# A minibinder for hydroxymyristoyl-ACP dehydratase, side chain by side chain

The surface this binder covers brings together a helix with acidic side chains, loops bearing both greasy and polar groups, and an exposed stretch of backbone. It belongs to a Bacteroidota hydroxymyristoyl-ACP dehydratase, an enzyme of fatty acid synthesis. The 75-residue binder meets it with a set of β-strands.

Target sequence: MGIFEKALISGDELLEYIPQRCPFVMVDSYYGKRELSSFTGLTVRDGNVLTDGNLFSESGLIEHMAQSAAVSAGVDFIARGSSVPKGFIGAVSKMKIRMLPEVGKKLNTTITEIQKFQGISLVSAKVECEDQIVAECELKIFLQENE

Starting binder: MIKITFIKSDDSATVKIEGDNVKSYKVERKVHDGKVYYVLILYFRDGDIGLFKFNAEEPSVEEIELDDDFYYKVI

Predicted starting complex, target first:
């Protein structure tokens, strides 16, 4: 069990790592890092702006994976004693959605670094709900140095 | 090469897409606390996805002639 049980960073503390604000915040938990993988979460709340009826939408899953990648990158910079750079998601690719999660469900997300080159980071994202993969993609993250 | 230009006209937002590899798009209408938001999802021919959020107006996408008969419209 383990990694997705106790968040290291949660709630408003996560806002330091993403530019998005209410109502478009789509990550609520960071559980830490093991090797090249970082772990994030989201509980899909009733009234979340990116739901359609009882289902978290495709746009919701995209934002969740992108914001999870941003949080994971930002935490790495702080752990190395660096400031959090200003960055953005440049592209989402190889997107696969197997199902849309229901309102009330908890998403467990793994962000894995694939490659880093000249300020561009390629990562994969895998979103699980109730131990089933619901969505996957790759993301290109462009980081700007803070000088 | 893809160039996406946002054009605001009056109190509305217009998205001008000048991509020559945009395959298709999707516009989602979302409501939160009585406010309407629009989300534009762009699907590129190389498999990349772009996502844009608007908090006041449904995006308008002007047709852009590309190297062939390819074009997109977002309403």
């Amino acid at each position: 069990m383990g990694i997705f049980e106790k968040a290291l960073i949660s709630g408003d503390e996560l806002l330091e790592y993403i530019p998005q604000r209410c109502p478009f915040v789509m990550v609520d938990s960071y559980y830490g890092k093991r090797e090249l993988s970082s772990f994030t979460g989201l509980t899909v709340r009733d009234g979340n702006v990116l739901t359609d009826g009882n289902l978290f939408s495709e746009s919701g899953l995209i934002e969740h994976m992108a914001q999870s990648a941003a949080v994971s990158a930002g935490v790495d910079f702080i752990a190395r004693g660096s400031s959090v750079p200003k960055g953005f998601i440049g592209a989402v690719s190889k997107m696969k959605i197997r199902m849309l999660p229901e309102v009330g469900k908890k998403l467990n997300t793994t962000i894995t670094e694939i490659q880093k080159f000249q300020g561009i980071s390629l990562v994969s994202a895998k979103v699980e709900c109730e131990d089933q993969i619901v969505a996957e993609c790759e993301l290109k993250i462009f980081l700007q140095e803070n000088e | 090469m893809i160039k996406i230009t946002f054009i605001k006209s009056d109190d509305s937002a217009t998205v001008k897409i000048e991509g020559d590899n945009v395959k298709s798009y999707k516009v989602e209408r979302k409501v939160h606390d009585g406010k309407v938001y629009y989300v534009l999802i762009l699907y590129f021919r190389d498999g990349d996805i772009g996502l844009f959020k608007f908090n006041a107006e449904e995006p308008s996408v002007e047709e852009i002639e590309l190297d062939d008969d390819f074009y997109y419209k977002v309403i």

All structures and binding effects described here are computed, and none is measured. Each variant is built on the current lead, the best design so far, and compared with it.

## The binder's strands and the target's loops

With p.His32Asn + p.Asp48Asn + p.Leu51Ala, the binder is predicted to grip the target worse. In the starting design, His32 rests against the target's Pro23 and Val49, Asp48 forms a salt bridge with the target's Lys140, and Leu51 lies across the target's helix at Ser59, Ile62 and Glu63. The variant has no reliable docked arrangement. Losing a charge and shrinking two side chains could each hurt, but the effects cannot be separated. The starting design stays.

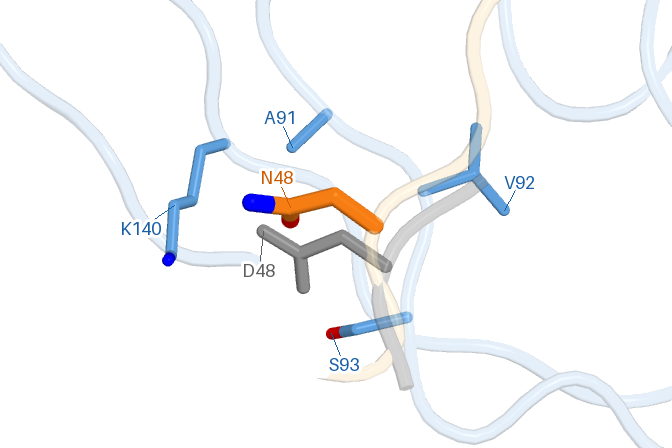
The p.Asp48Asn site near target Ala91, Ser93 and Lys140, with the variant laid onto the earlier pose (old side chain gray, new one orange, target residues blue). Each close-up shows one of several predicted models, with close polar atoms joined by dashes; some don't hold up in repeat predictions, and the text doesn't count them.

In terms of predicted binding, p.Lys30Arg makes the binder superior to the current lead. Lysine already touches the target's Val49 and Leu50, pairs with its Asp52 and hydrogen-bonds to its Ser57. Arginine keeps all of this and adds hydrogen bonds to the backbone of target Val49 and Thr51. Its broad guanidinium group can serve several acceptors at once, which probably suits this loop. The variant becomes the lead.

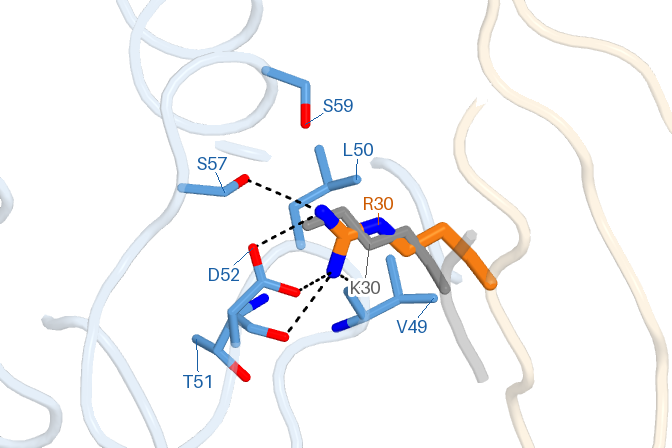
Binder p.Lys30Arg beside the target's Val49, Thr51, Asp52 and Ser57.

## The binder's C-terminal stretch

Probably, p.Phe70Asn leaves the binder holding the target more tightly, according to the model. The phenylalanine, in a binder loop, has no consistent target partner, while asparagine grazes the target's Ile89, Gly90 and Ala91. The binder's Tyr72 also settles against target Gly90. A smaller, polar residue may let the loop lie closer to the target. This substitution is carried forward.

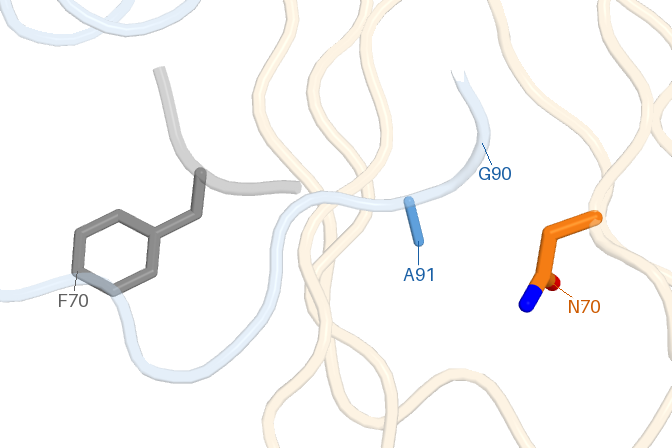
Binder p.Phe70Asn near target Gly90 and Ala91, with the old binder laid onto the new pose.

The predicted annotation for p.Ile75Asn is roughly affinity-neutral. The binder's last residue only brushes the target's Gln20 as isoleucine and has no lasting contact as asparagine, so there seems little to lose. A new backbone hydrogen bond between binder Tyr72 and target Ile89 brings no clear benefit. The lead keeps Ile75.

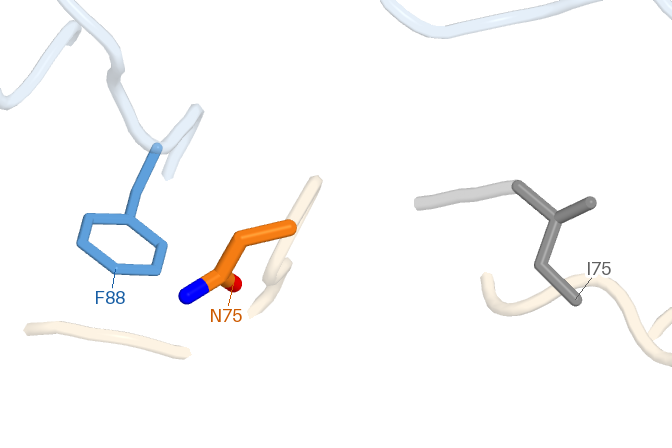
Binder p.Ile75Asn and target Phe88, with the old binder laid onto the new pose.

## Across the target's helix and its neighbors

For the p.Ile49Val + p.Lys53Ile + p.Val74Ser variant, the modelled interface binds better. The binder's new Val49 preserves both the backbone hydrogen bond to target Val92 and the contact with target Met95. Ile53 gives up lysine's salt bridge to target Glu63 but still leans on that residue and on target Phe24. Position 74 trades a faint contact with target Glu63 for one with Gln20. The salt bridge thus looks dispensable, though no single substitution can be credited with the gain. All three join the lead.

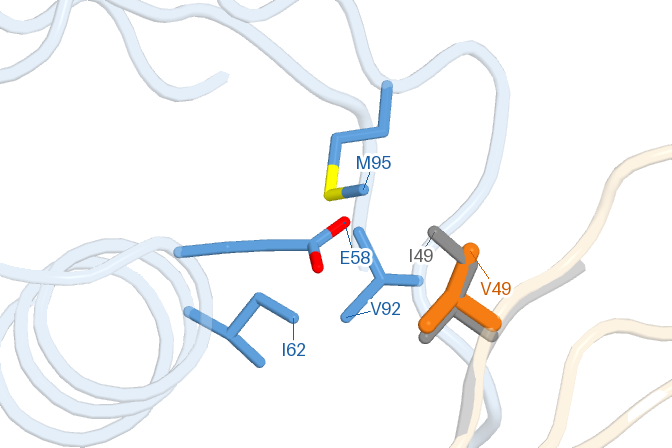
Binder p.Ile49Val among the target's Ile62, Val92 and Met95.

With p.Ile41Leu, the binder is expected to grip the target about the same. Either side chain sits against Ser59 on the target's helix. The two are equal in size and similarly hydrophobic, and the position apparently tolerates the shifted branch. Ile41 remains.

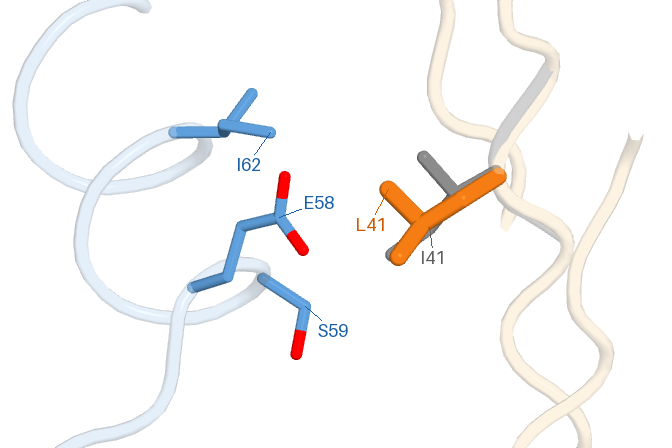
Binder p.Ile41Leu facing the target's Glu58, Ser59 and Ile62.

For predicted binding, p.Arg30Lys + p.Phe44Tyr + p.Ile53Pro makes the binder far inferior to the current lead. The variant cannot be placed on the target with confidence. Returning to lysine undoes an earlier gain, and tyrosine adds a hydroxyl to a ring that only skims target Ala91. Proline replaces a side chain resting on target Phe24 and Glu63 and removes a backbone NH from a strand. Since earlier designs dock with Lys30, proline is a reasonable suspect, but it is not tested alone. None of these is kept.

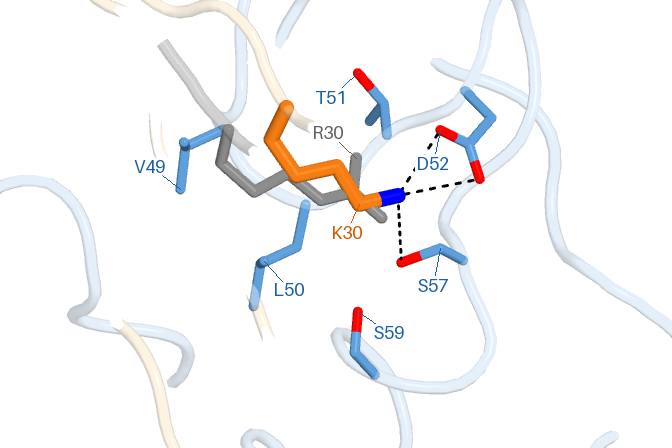
Binder p.Arg30Lys beside the target's Val49, Thr51, Asp52 and Ser57.

## The hydrophobic patches

The model suggests that p.His32Val + p.Tyr37Glu + p.Tyr71Val leaves the binder holding the target far less tightly. In the lead, His32 covers target Pro23 and Val49, Tyr37 covers target Pro23 and Phe24, and Tyr71 lightly meets target residues 89 to 91. With these rings gone, no convincing complex emerges. Putting glutamate against a greasy patch is plausibly costly, though the blame may be shared. The lead is unchanged.

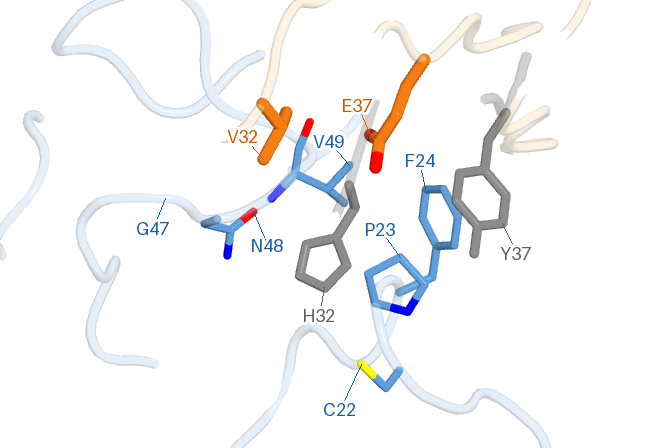
Binder p.His32Val + p.Tyr37Glu near target Pro23, Phe24 and Val49, with the variant laid onto the earlier pose.

The computed annotation for p.Val49Met is strongly affinity-reducing. Methionine retains the backbone hydrogen bond to target Val92 and the contact with target Met95, and even reaches target Ile62, so the contacts do not explain the drop. Valine and isoleucine, both used in leads at this binder position, are β-branched and favor strands. A long, flexible methionine may support the backbone pairing less well, or crowd the site. Valine stays.

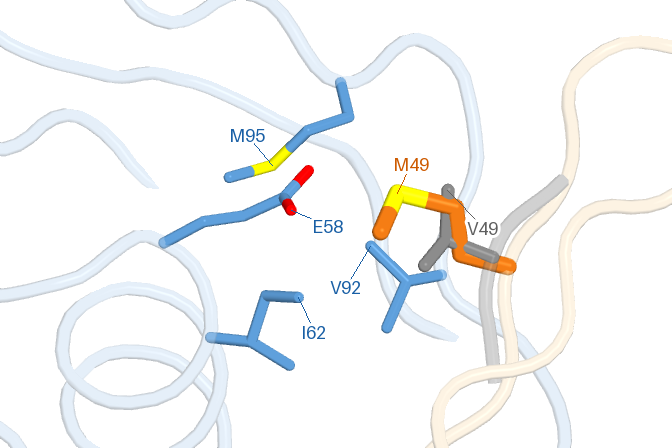
Binder p.Val49Met among the target's Ile62, Val92 and Met95.

## Polar and aromatic contacts around the site

For the p.Lys26Arg + p.Glu28Thr + p.Tyr72Phe variant, the interface is predicted to bind worse. Arg26 maintains the salt bridge with target Glu58, but the shorter Thr28 loses glutamate's hydrogen bond to target Ser59. Phe72, lacking tyrosine's hydroxyl, contacts target Ala66 and Ile89 instead of Ile89 and Gly90. The missing hydrogen bond and the shifted ring are both possible causes. The variant is set aside.

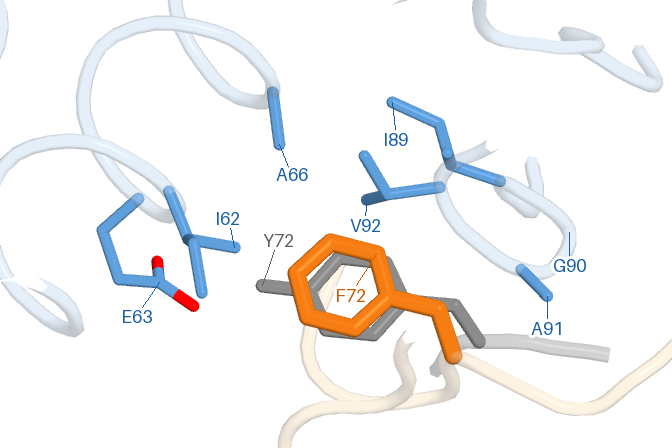
Binder p.Tyr72Phe near the target's Ala66, Ile89 and Gly90.

With p.Tyr37Met, the binder grips the target far worse in the prediction. Methionine touches the same target residues as tyrosine, Pro23 and Phe24, so the list of partners does not reveal why. A flat aromatic ring can stack against proline and phenylalanine in a way a flexible chain cannot. That would also fit the loss seen in the variant carrying Glu37. Tyr37 is retained.

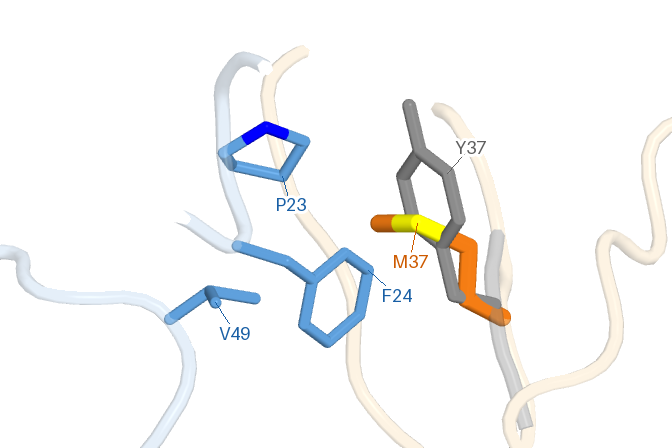
Binder p.Tyr37Met against the target's Pro23, Phe24 and Val49.

As far as modelled binding goes, p.Arg30Leu makes the binder much inferior to the current lead. No trustworthy docked structure is found. Leucine could offer hydrophobic contact to target Val49 and Leu50, but it can neither pair with target Asp52 nor donate side-chain hydrogen bonds to the loop's backbone. Together with the lysine comparison, this suggests a need for positive charge, best supplied by arginine. Arg30 stays.

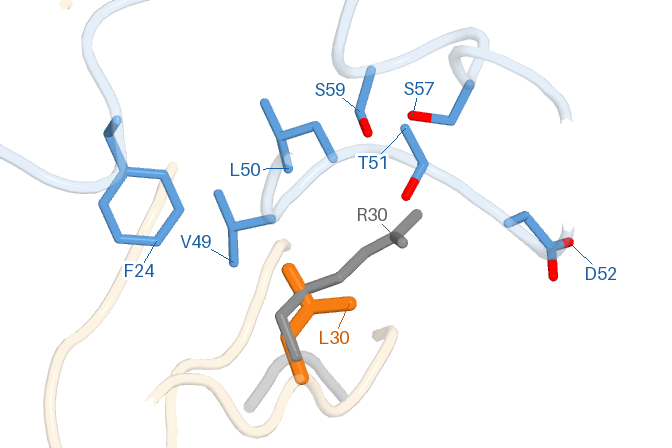
Binder p.Arg30Leu near the target's Val49, Leu50, Thr51 and Asp52.

By prediction, p.Tyr43Pro leaves the binder attached far less tightly. Tyrosine lies against target Glu58 and hydrogen-bonds to it, whereas proline makes no stable contact. The binder's Ile41 also loses target Ser59, and new contacts around the C-terminal stretch do not compensate. Proline probably distorts the strand as well as removing a useful side chain. The lead keeps Tyr43.

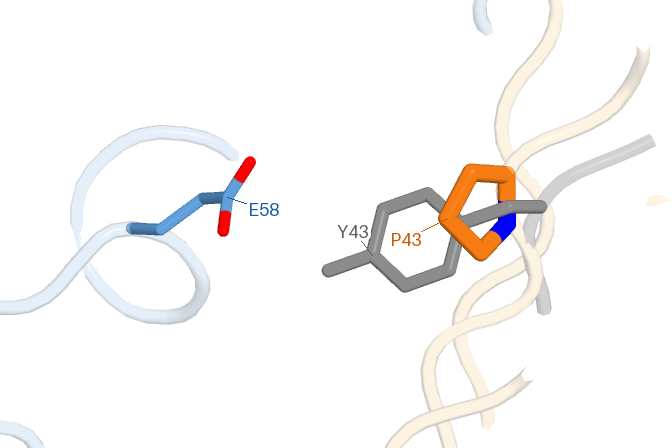
Binder p.Tyr43Pro and the target's Glu58.

## The rim and beyond

The predicted annotation for p.Asp10Lys is affinity-enhancing. Neither residue in this binder loop makes sustained contact with the target, so direct interactions cannot account for the result. Reversing the charge might improve long-range attraction to a site carrying Asp52, Glu58 and Glu63, or might affect the binder's own fold. Lys10 enters the lead.

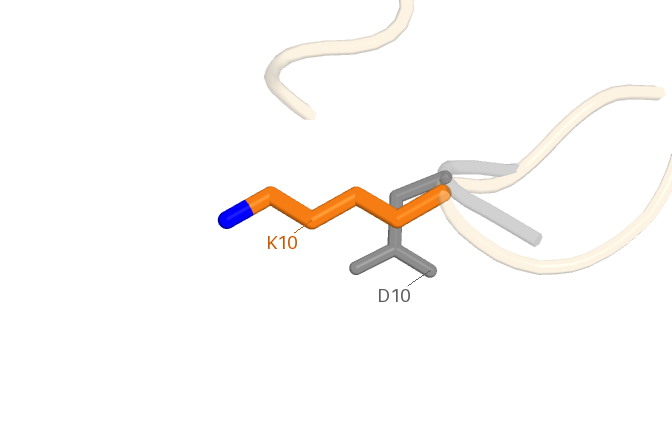
Binder p.Asp10Lys, with no target residue close enough to be drawn.

For the p.Ile53Thr variant, the computed interface binds much as before. Threonine keeps the contact with target Phe24 and lets go of target Glu63, while the binder's Val39 picks up contact with Phe24. A smaller β-branched residue seems sufficient here. The lead continues with Ile53.

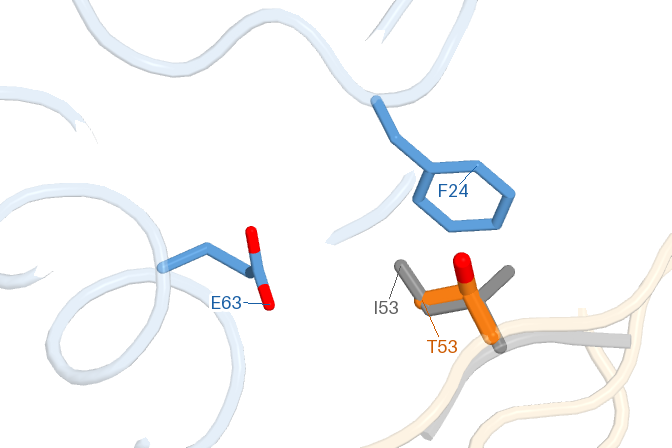
Binder p.Ile53Thr beside the target's Phe24 and Glu63.

With p.Lys26Arg on its own, the binder is predicted to grip the target about the same. Both residues form the salt bridge with target Glu58, and contacts from binder residues 70 to 72 rearrange without clear effect. Either positive group appears to serve, which points toward p.Glu28Thr or p.Tyr72Phe as the source of the earlier combination's loss. Lys26 is kept.

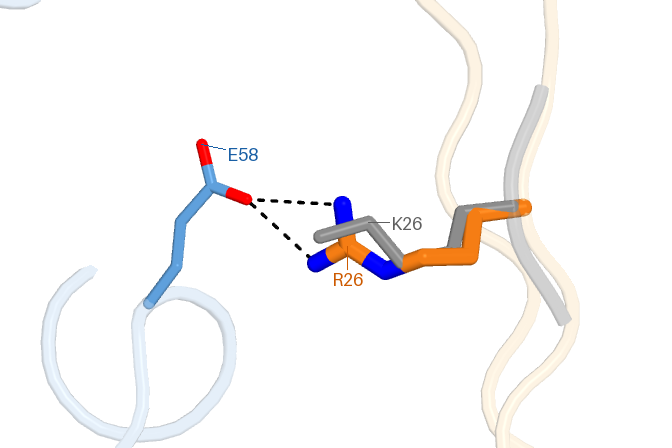
Binder p.Lys26Arg and the target's Glu58.

In expected binding, p.Ile75Asn, applied this time to the current lead, leaves the binder on par with it. Here Ile75 nestles against the target's Ala70, Gly87, Phe88 and Ile89, with a backbone hydrogen bond to Gly87. Asparagine gives all that up and merely grazes target Pro19, while binder Tyr72 moves from target Phe88 to Ile89 and hydrogen-bonds to Glu63. The tail may have several comparable ways to settle. Ile75 stays.

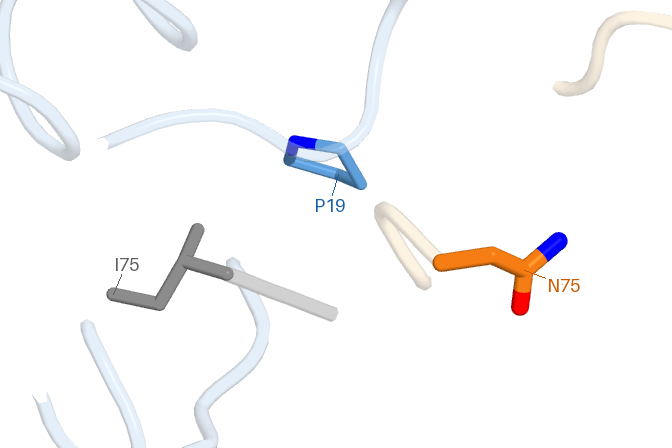
Binder p.Ile75Asn and target Pro19, with the old binder laid onto the new pose.

## What this target wants

The best design overall carries p.Asp10Lys + p.Lys30Arg + p.Ile49Val + p.Lys53Ile + p.Phe70Asn + p.Val74Ser. It is predicted to bind far better than the starting design, with a confidently modelled interface.

Final binder: MIKITFIKSKDSATVKIEGDNVKSYKVERRVHDGKVYYVLILYFRDGDVGLFIFNAEEPSVEEIELDDDNYYKSI

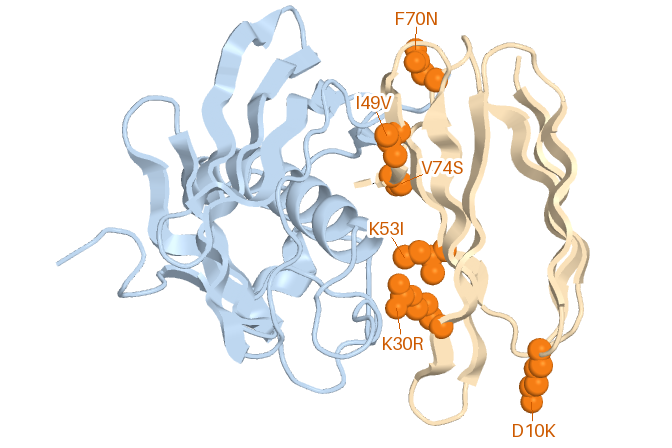
The whole final complex, with the target pale blue, the binder pale orange and side chains that differ from the start as orange spheres.

The predictions favor arginine at binder position 30, engaging the target's Asp52 and the backbone around it. They favor an aromatic Tyr37 over target Pro23 and Phe24, Tyr43 at target Glu58, and a compact β-branched residue at binder position 49, whose backbone bonds to target Val92. Binder Glu28, His32, Asp48 and Leu51 also line the interface and look worth preserving, although they are only changed in combinations.

Away from these anchors, the predictions prefer asparagine to phenylalanine at binder position 70 and lysine to aspartate at 10. They allow either lysine or arginine at 26, isoleucine or leucine at 41, and isoleucine or threonine at 53 or asparagine in place of isoleucine at 75. They disfavor proline in the contacting strands, an uncharged leucine at 30, and methionine at 37 or 49, even where it reaches the same target residues.